# Shaping a helical minibinder for a DUF669 domain-containing protein

The target, a DUF669 domain-containing protein: MSGFNLDFNNTFEGFQKIDDGVYEVVIESAAEDATQGGAEFTNFTMVIRNDLDQPFKNQKIWERVFKAKATGTYNMLMFNTIGKAAGLEPGKTYNTFDELLNDYRGKPVQVFVQNETSEYNGKTYENLNVKKWSPTKFPNVQHQFKQKDNNSGNPMNSAPQINDSDLPF

The starting binder, 84 residues long: MTPQEYLEQMGQYARQRGSARAELVIRLLDKAFDKAKSMPESELKEFAREMMPFIRKVEEYLDMPGEISEEGLYEYFIYLKRNQ

Backbone model:
Amino acid sequence: MSGFNLDFNNTFEGFQKIDDGVYEVVIESAAEDATQGGAEFTNFTMVIRNDLDQPFKNQKIWERVFKAKATGTYNMLMFNTIGKAAGLEPGKTYNTFDELLNDYRGKPVQVFVQNETSEYNGKTYENLNVKKWSPTKFPNVQHQFKQKDNNSGNPMNSAPQINDSDLPF
Amino acid sequence: MTPQEYLEQMGQYARQRGSARAELVIRLLDKAFDKAKSMPESELKEFAREMMPFIRKVEEYLDMPGEISEEGLYEYFIYLKRNQ
């Protein structure tokens, strides 16, 4: 077949502030990190699925789960909550925490989110917070992840290194 | 989305990442915005142009679409200065 076809499911929508609401997402990653002050957390990065008719396709939603300061360990409540919503196998045993985190990757989840006021450095801001985790209504995932360019000239780092020298003043 | 709304979303993305690197990004953005507020308006077009490579790096780090233009950044700097 020669000629040209339009795909009206693949149109430019622009980058927008995500409205309060219910979205079908996929967990892109669950990875440990830390604040500058050394507070450790796991960050769940979720992407609004592009294989369903919903707004804000491909935009991201995050959930940080912090270790408890008193114990230096995670309270597993949120990991259980997200895992149940993601359909992780009940009773599965993981040999390491990283095995658990890898099991979230690629799993679809339904989230309810709200924009809420929070404080950062003495100022108030709006942040998008997950208020409820539920099993997806669309378990057959056809979401197309963006493939990041693995620069062969600098294979050690796929993300930019940002530091003070990046300011021109 | 307006330049103001876009740059506010940039801050939101950084705050929700919450890592030490994201915190540094917030501080560097704040330094840039504070400098814009202290400059004469006649210098802000050139400053916006000079800042674009940094803004593009932040957009890439935060996985944002890169939609803000040099003119949009200049408009934001003007907004910041006039709303002190």

At the start, the binder's first helix lies against target Phe15, Asn43, Trp62 and the stretch from Tyr120 to Leu128. Its second and third helices hold the target's tail, Pro160 to Phe169, which mixes hydrophobic residues with aspartates. The second also meets target Ala34 and Gln36.

Every structure and effect here comes from comparing computed models, not from measurement. Each round changes several binder residues in the baseline, the best design so far. Residues belong to the binder unless marked as the target's.

## Round 1: Ser17, Tyr24, Ile50

Problem: What verdict would you give serine in place of Arg17, tyrosine in place of Leu24 and isoleucine in place of Glu50?

Solution: Neutral; predicted binding is flat, and the baseline stays. Ser17, in the first helix, keeps the backbone hydrogen bond to target Asn43 but leaves target Trp62. Tyr24 and Ile50 strengthen faint contacts with the tail, at target Asn163, Asp164 and Pro168. Gains and losses may cancel.

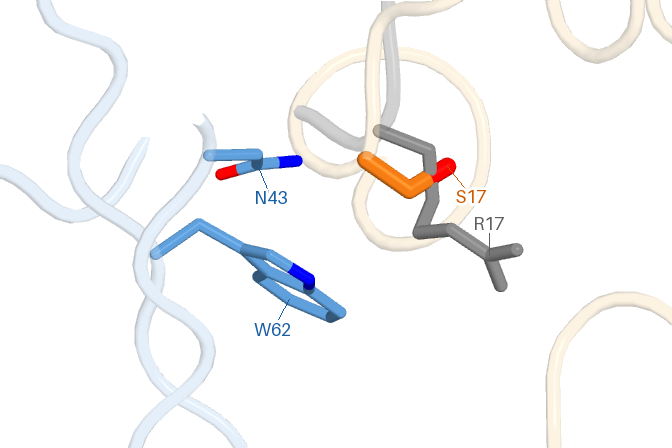
Serine in place of Arg17 near target Asn43 and Trp62, with the old side chain gray, the new one orange and target residues blue. In every panel, a dashed line is a polar contact in that particular model; a bond that most other predictions lack is treated as absent in the text.

## Round 2: Leu31, Arg57, Met65

Problem: Which is predicted to bind more strongly, the baseline or a variant with leucine in place of Lys31, arginine in place of Lys57 and methionine in place of Pro65?

Solution: The baseline, by a wide predicted margin. Leu31, in the second helix, loses target Phe169. Arg57, in the third, preserves the salt bridge to target Asp166, and Met65 adds target Asn58. Such modest differences do not explain the size of the drop.

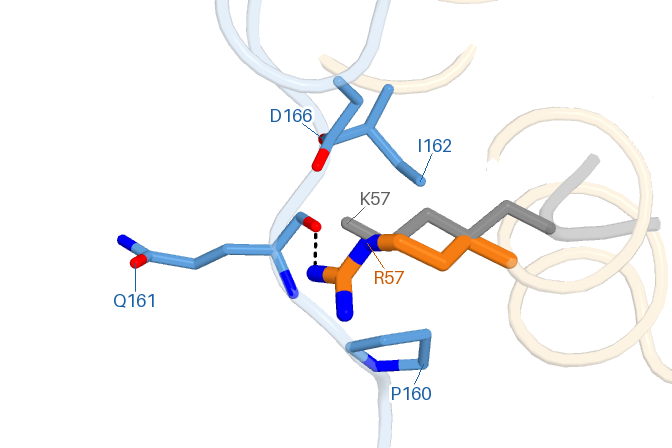
Arginine in place of Lys57, with target Gln161 and Asp166.

## Round 3: Val27, Gln31

Problem: Is the binder worse with valine in place of Arg27 and glutamine in place of Lys31?

Solution: Yes, it is predicted to bind worse. Valine cannot form Arg27's hydrogen bond to target Gln36, and Gln31 touches target Leu167 but no longer Phe169. Both changes also remove positive charge near the acidic tail, which may contribute.

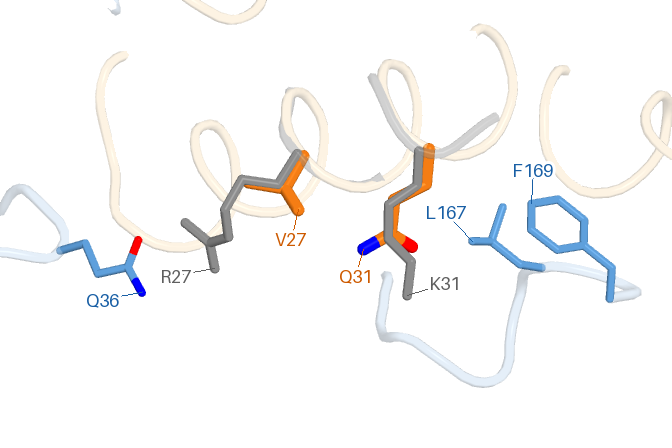
Val27 and Gln31, with target Gln36, Leu167 and Phe169.

## Round 4: Val24, Trp47, Lys61

Problem: Would one anticipate weaker binding with valine in place of Leu24, tryptophan in place of Phe47 and lysine in place of Tyr61?

Solution: Yes, far weaker binding is anticipated, and the model cannot place the binder reliably. In the baseline, Phe47 rests on target Phe169, and Tyr61 on target Pro160 and Ile162. Disturbing both ends of this hydrophobic grip is a plausible cause.

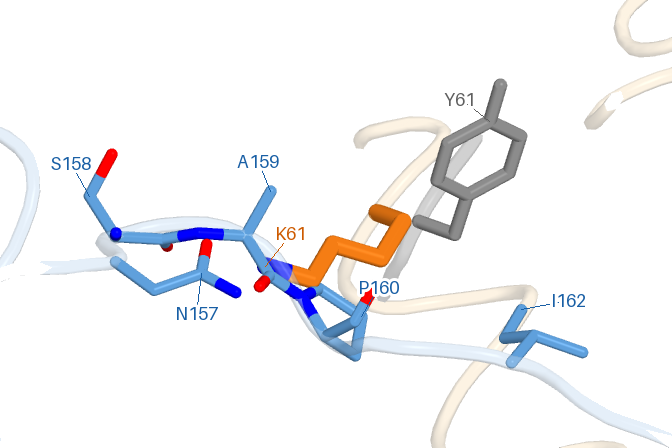
Lysine in place of Tyr61, overlaid on the baseline pose near target Pro160 and Ile162.

## Round 5: Asp20, Asp23, Arg31

Problem: Are aspartate in place of Ala20, aspartate in place of Glu23 and arginine in place of Lys31 bad news?

Solution: Yes, predicted binding suffers badly, and no dependable arrangement emerges. Ala20 normally pairs backbone to backbone with target Ala34, while Glu23 bonds to the backbone of target Gln36. Asp20 may crowd that close approach, and Asp23 may fall short.

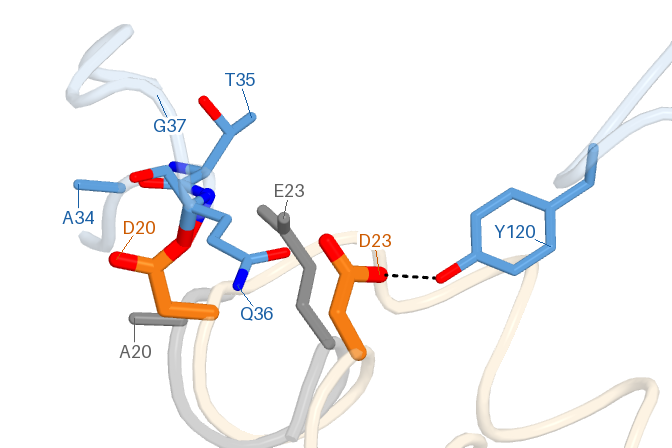
Asp20 and Asp23, with target Ala34, Thr35 and Gln36.

## Round 6: Ile12, Arg16, Gln57

Problem: Up, down or flat: predicted binding with isoleucine in place of Gln12, arginine in place of Gln16 and glutamine in place of Lys57?

Solution: Down, in the prediction. Positions 12 and 16 both lose target Asn127, although Arg16 still meets target Trp62. Neutral Gln57 hydrogen-bonds to target Asp166 but gives up the salt bridge and the bond to target Gln161's backbone. Either set of losses could matter.

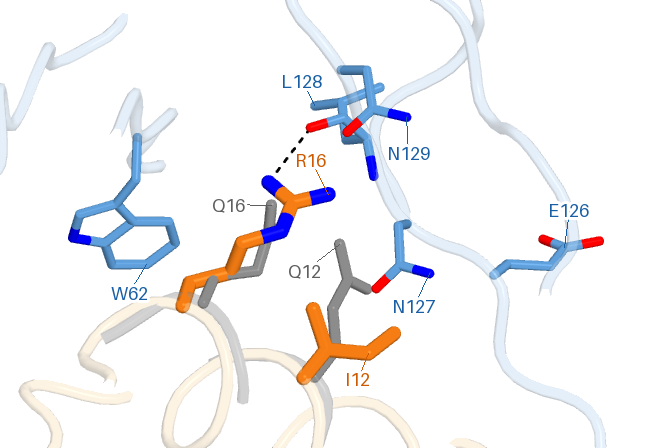
Ile12 and Arg16, with target Trp62, Asn127 and Leu128.

## Round 7: Met9, Lys50

Problem: What is the verdict on methionine in place of Gln9 and lysine in place of Glu50?

Solution: Favourable; predicted binding goes up, and both changes enter the baseline. Met9 leaves target Lys17 but offers target Phe15 a more hydrophobic partner. Lys50 lies against target Pro168, which glutamate only grazed, and its positive charge may suit the acidic tail. Neither change can be credited alone.

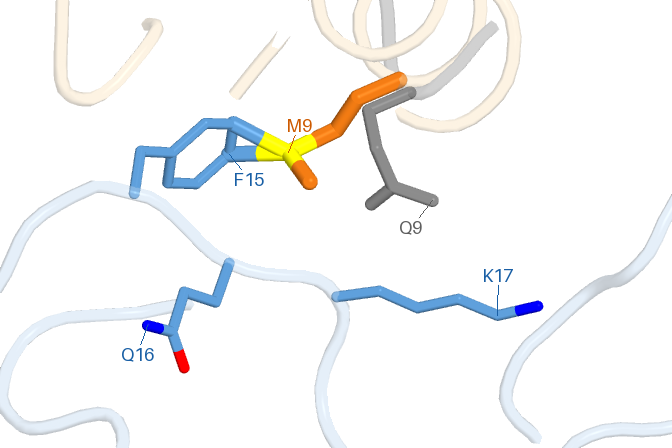
Methionine in place of Gln9, with target Phe15, Gln16 and Lys17.

## Round 8: His15, Met31, Asn60

Problem: How does a variant with histidine in place of Arg15, methionine in place of Lys31 and asparagine in place of Glu60 rank against the baseline?

Solution: The baseline is predicted to bind more strongly. His15 trades a hydrogen bond to target Asn127 for one to target Ser118. Met31 keeps target Leu167, while Asn60 leaves target Pro160. Perhaps more telling, positions 16 and 17 both lose their backbone bonds to target Asn43.

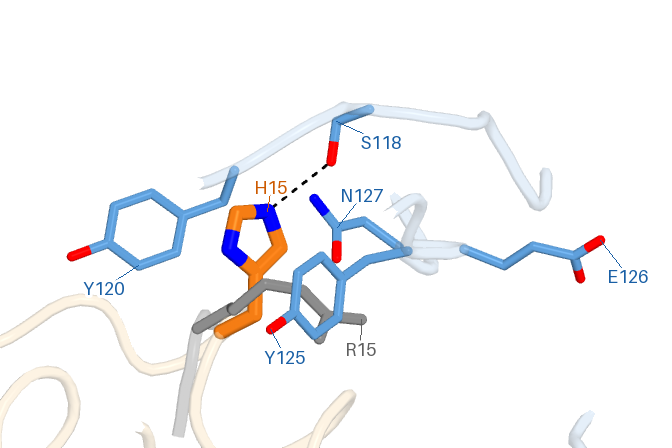
Histidine in place of Arg15, with target Ser118, Tyr120, Tyr125 and Asn127.

## Round 9: Asn16, Thr24, Leu60

Problem: Is the binder worse with asparagine in place of Gln16, threonine in place of Leu24 and leucine in place of Glu60?

Solution: No, it is predicted to bind better, and all three changes carry forward. The shorter Asn16 retains target Asn43 and Trp62 and hydrogen-bonds to target Asn127. Thr24 and Leu60 make little contact, but Arg27 switches from target Gln36 to a salt bridge with target Asp164, and Leu28 gains target Ile162. A better-seated tail may be the reason.

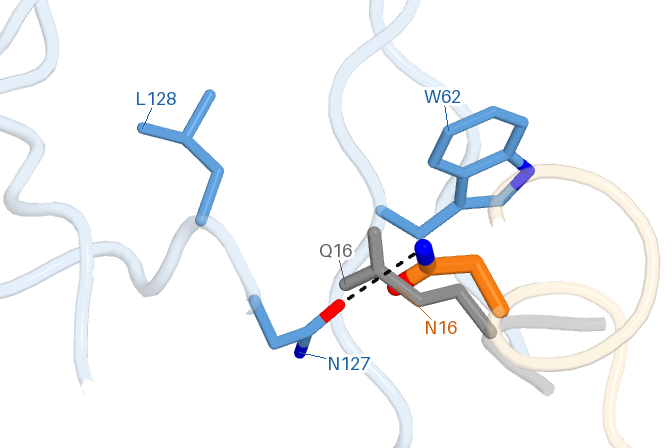
Asparagine in place of Gln16, with target Trp62, Asn127 and Leu128.

## Round 10: Phe31, Lys51, Pro61

Problem: Should one expect weaker binding with phenylalanine in place of Lys31, lysine in place of Met51 and proline in place of Tyr61?

Solution: Yes, much weaker binding is expected, and the binder's position becomes uncertain. Phenylalanine cannot form the salt bridge Lys31 now makes with target Asp164. Lys51 brings charge where methionine meets target Leu167, Pro168 and Phe169, and proline may distort the third helix.

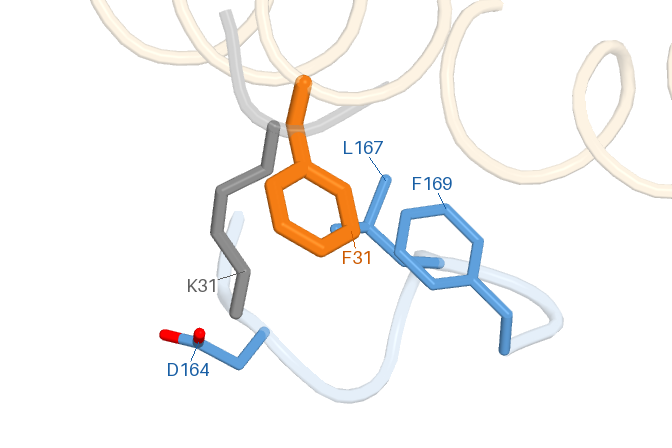
Phenylalanine in place of Lys31, overlaid on the baseline pose near target Asp164, Leu167 and Phe169.

## Round 11: Trp21, Lys27, Pro31

Problem: Do tryptophan in place of Arg21, lysine in place of Arg27 and proline in place of Lys31 spell trouble?

Solution: Yes, predicted binding falls steeply. Trp21 loses the hydrogen bonds to the backbone of target Ala159 and Pro160. Both salt bridges to target Asp164 disappear, even though Lys27 remains positive. Proline, lacking a backbone hydrogen-bond donor, probably also strains the second helix.

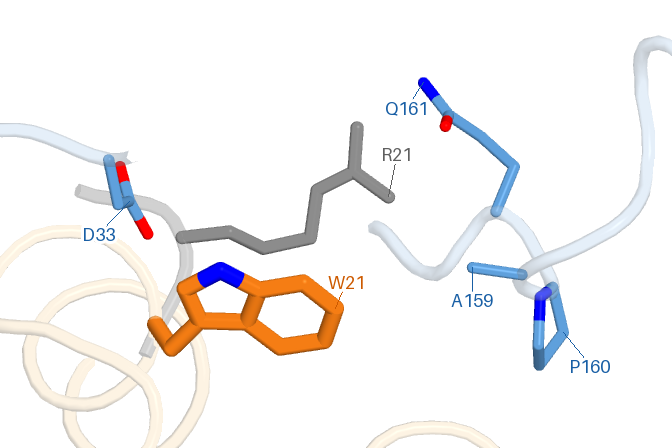
Tryptophan in place of Arg21, with target Asp33, Ala159 and Pro160.

## Round 12: Glu17, Tyr21, Ile57

Problem: Does predicted binding rise, fall or hold with glutamate in place of Arg17, tyrosine in place of Arg21 and isoleucine in place of Lys57?

Solution: It falls sharply in the model, and the binder shifts. Tyr21 lies along target Ala159 to Ile162, but Glu17 loses target Asn43, Ile57 loses target Gln161 and Asp166, and Met1 and Met9 leave target Phe15. The new packing apparently cannot replace those anchors.

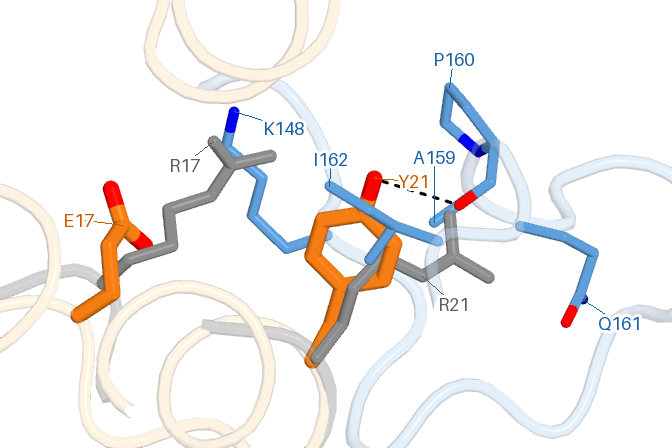
Glu17 and Tyr21 near target Lys148 and Pro160, with the baseline binder overlaid on the new pose.

## Round 13: Thr1, Gly16, Trp63

Problem: How would you judge threonine in place of Met1, glycine in place of Asn16 and tryptophan in place of Asp63?

Solution: Strongly unfavourable; predicted binding goes down. Thr1 still meets target Phe15. Gly16 has no side chain to offer target Trp62 or Asn127 and may loosen the helix. Trp63, in a loop, touches target Lys148 but forfeits salt bridges to target Lys60 and Lys146, a likely cost.

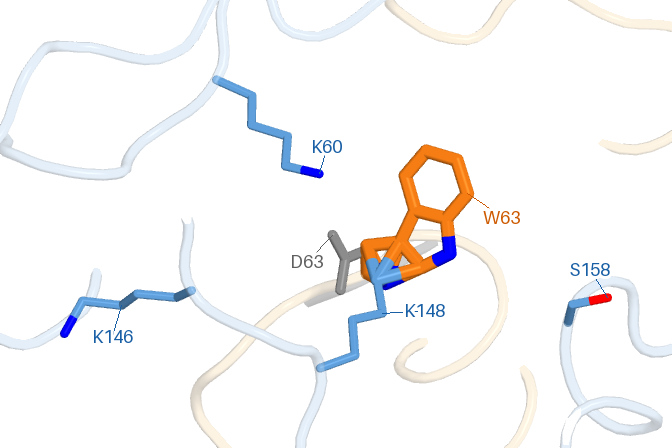
Tryptophan in place of Asp63, with target Lys60, Lys146 and Lys148.

## Round 14: Arg9, Leu15, Gln17

Problem: Which ranks higher, the baseline or a variant with arginine in place of Met9, leucine in place of Arg15 and glutamine in place of Arg17?

Solution: The baseline is predicted to be far stronger. Arg9 adds hydrogen bonds to target Phe15, Gln16 and Gln59, and Gln17 keeps target Asn43. Leu15 loses target Tyr120, and Phe54 loses target Ile162. The contacts leave so large a decline unexplained.

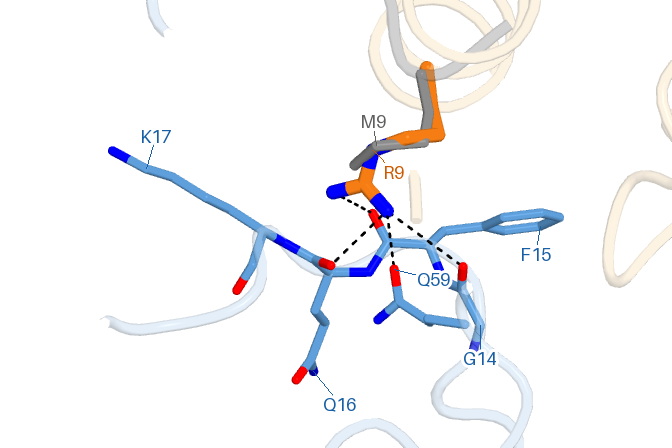
Arginine in place of Met9, with target Phe15, Gln16 and Gln59.

## Round 15: Phe28, Leu57

Problem: Do phenylalanine in place of Leu28 and leucine in place of Lys57 make a worse binder?

Solution: Yes, it is predicted to bind worse. Phe28 touches the same tail residues as leucine, but Val25 loses target Ile162 and Lys31 loses its salt bridge, perhaps through crowding. Leu57 can form neither the bridge to target Asp166 nor lysine's bond to target Gln161.

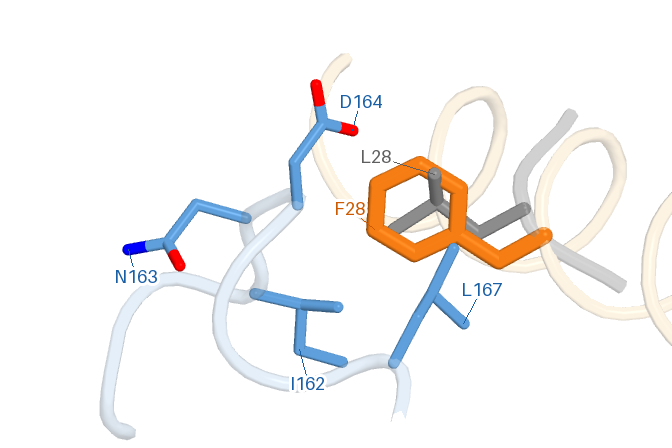
Phenylalanine in place of Leu28, with target Ile162, Asn163, Asp164 and Leu167.

## Round 16: Ile9, Met15

Problem: Would one anticipate poorer binding with isoleucine in place of Met9 and methionine in place of Arg15?

Solution: No, comparable binding is anticipated, and the baseline stands. Ile9 still covers target Phe15, while Met15 lies against target Tyr120 and Tyr125 as arginine does and adds target Asn127. Position 15 seems not to require a charge.

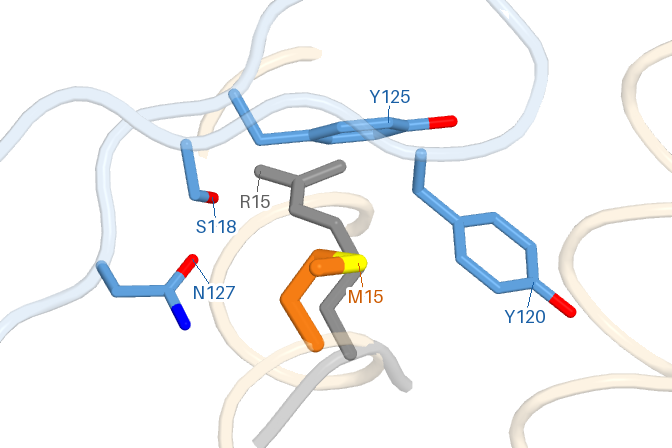
Methionine in place of Arg15, with target Tyr120, Tyr125 and Asn127.

## Round 17: Phe7, Tyr11, Leu21

Problem: Are phenylalanine in place of Leu7, tyrosine in place of Gly11 and leucine in place of Arg21 bad news?

Solution: No, good news: predicted binding rises, and all three join the baseline. Leu21 exchanges hydrogen bonds to the tail's backbone for hydrophobic packing on target Pro160 and Ile162. Phe7 and Tyr11 make no lasting target contact, but they may help by steadying the first helix.

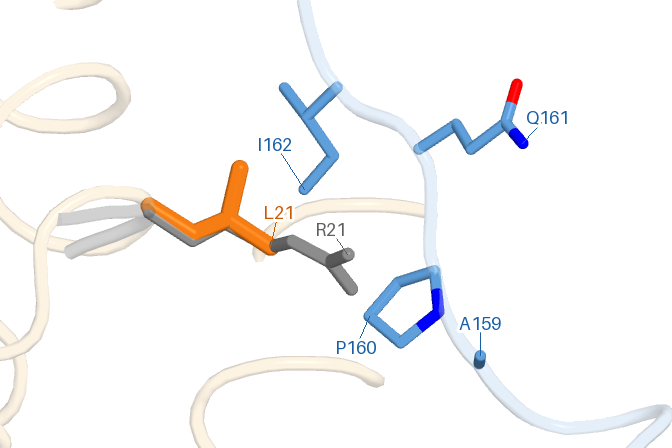
Leucine in place of Arg21, with target Pro160 and Ile162.

## Round 18: Arg8, Glu64

Problem: Up, down or flat: predicted binding with arginine in place of Glu8 and glutamate in place of Met64?

Solution: Far down, by prediction. Position 8 has no regular target partner before or after. Glu64 loses the loop's backbone hydrogen bond to target Lys146 and sets a charge against target Phe15. That mismatch may contribute, though the two changes are not separated.

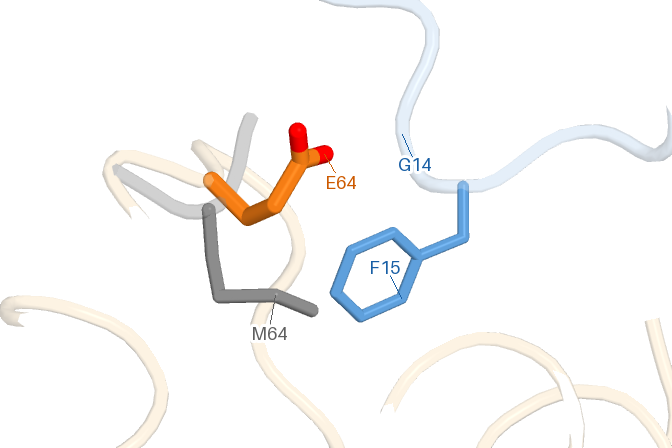
Glutamate in place of Met64, with target Gly14 and Phe15.

## The resulting design

The best design is that of round 17: MTPQEYFEMMYQYARNRGSALAETVIRLLDKAFDKAKSMPESELKEFARKMMPFIRKVELYLDMPGEISEEGLYEYFIYLKRNQ

It carries Phe7, Met9, Tyr11, Asn16, Leu21, Thr24, Lys50 and Leu60. It is predicted to bind far better than the start, with a confidently modelled interface.

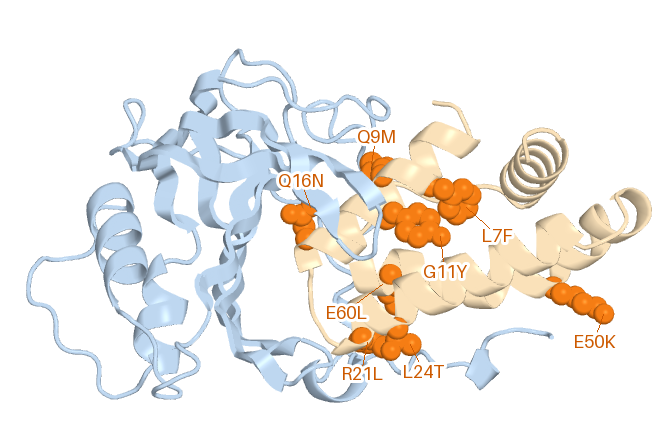
The final complex, with the target pale blue, the binder pale orange and side chains that differ from the start as orange spheres.

## What this target wants

Because changes come in groups, preferences at single positions are inferences. The predictions favor a hydrophobic cradle for the target's tail: Leu21, Val25, Leu28, Phe54 and Tyr61 around target Ile162, and Phe47 and Met51 at its far end. Positive side chains border it, with Arg27 and Lys31 pairing with target Asp164, and Lys57 with target Asp166.

Elsewhere, they favor a hydrophobic residue at position 9 for target Phe15, a compact amide at 16 beside target Trp62, and a long side chain at 15 for target Tyr125. They also favor keeping the backbone bonds from positions 16 and 17 to target Asn43, a small Ala20 against target Ala34, and an acidic Asp63 for target Lys60 and Lys146.

The predictions discourage proline or glycine in the contacting helices, and new charges in the cradle or against target Phe15. Above all, they favor leaving Lys31, Lys57 and Tyr61 alone, since every variant that replaces one of them fares worse.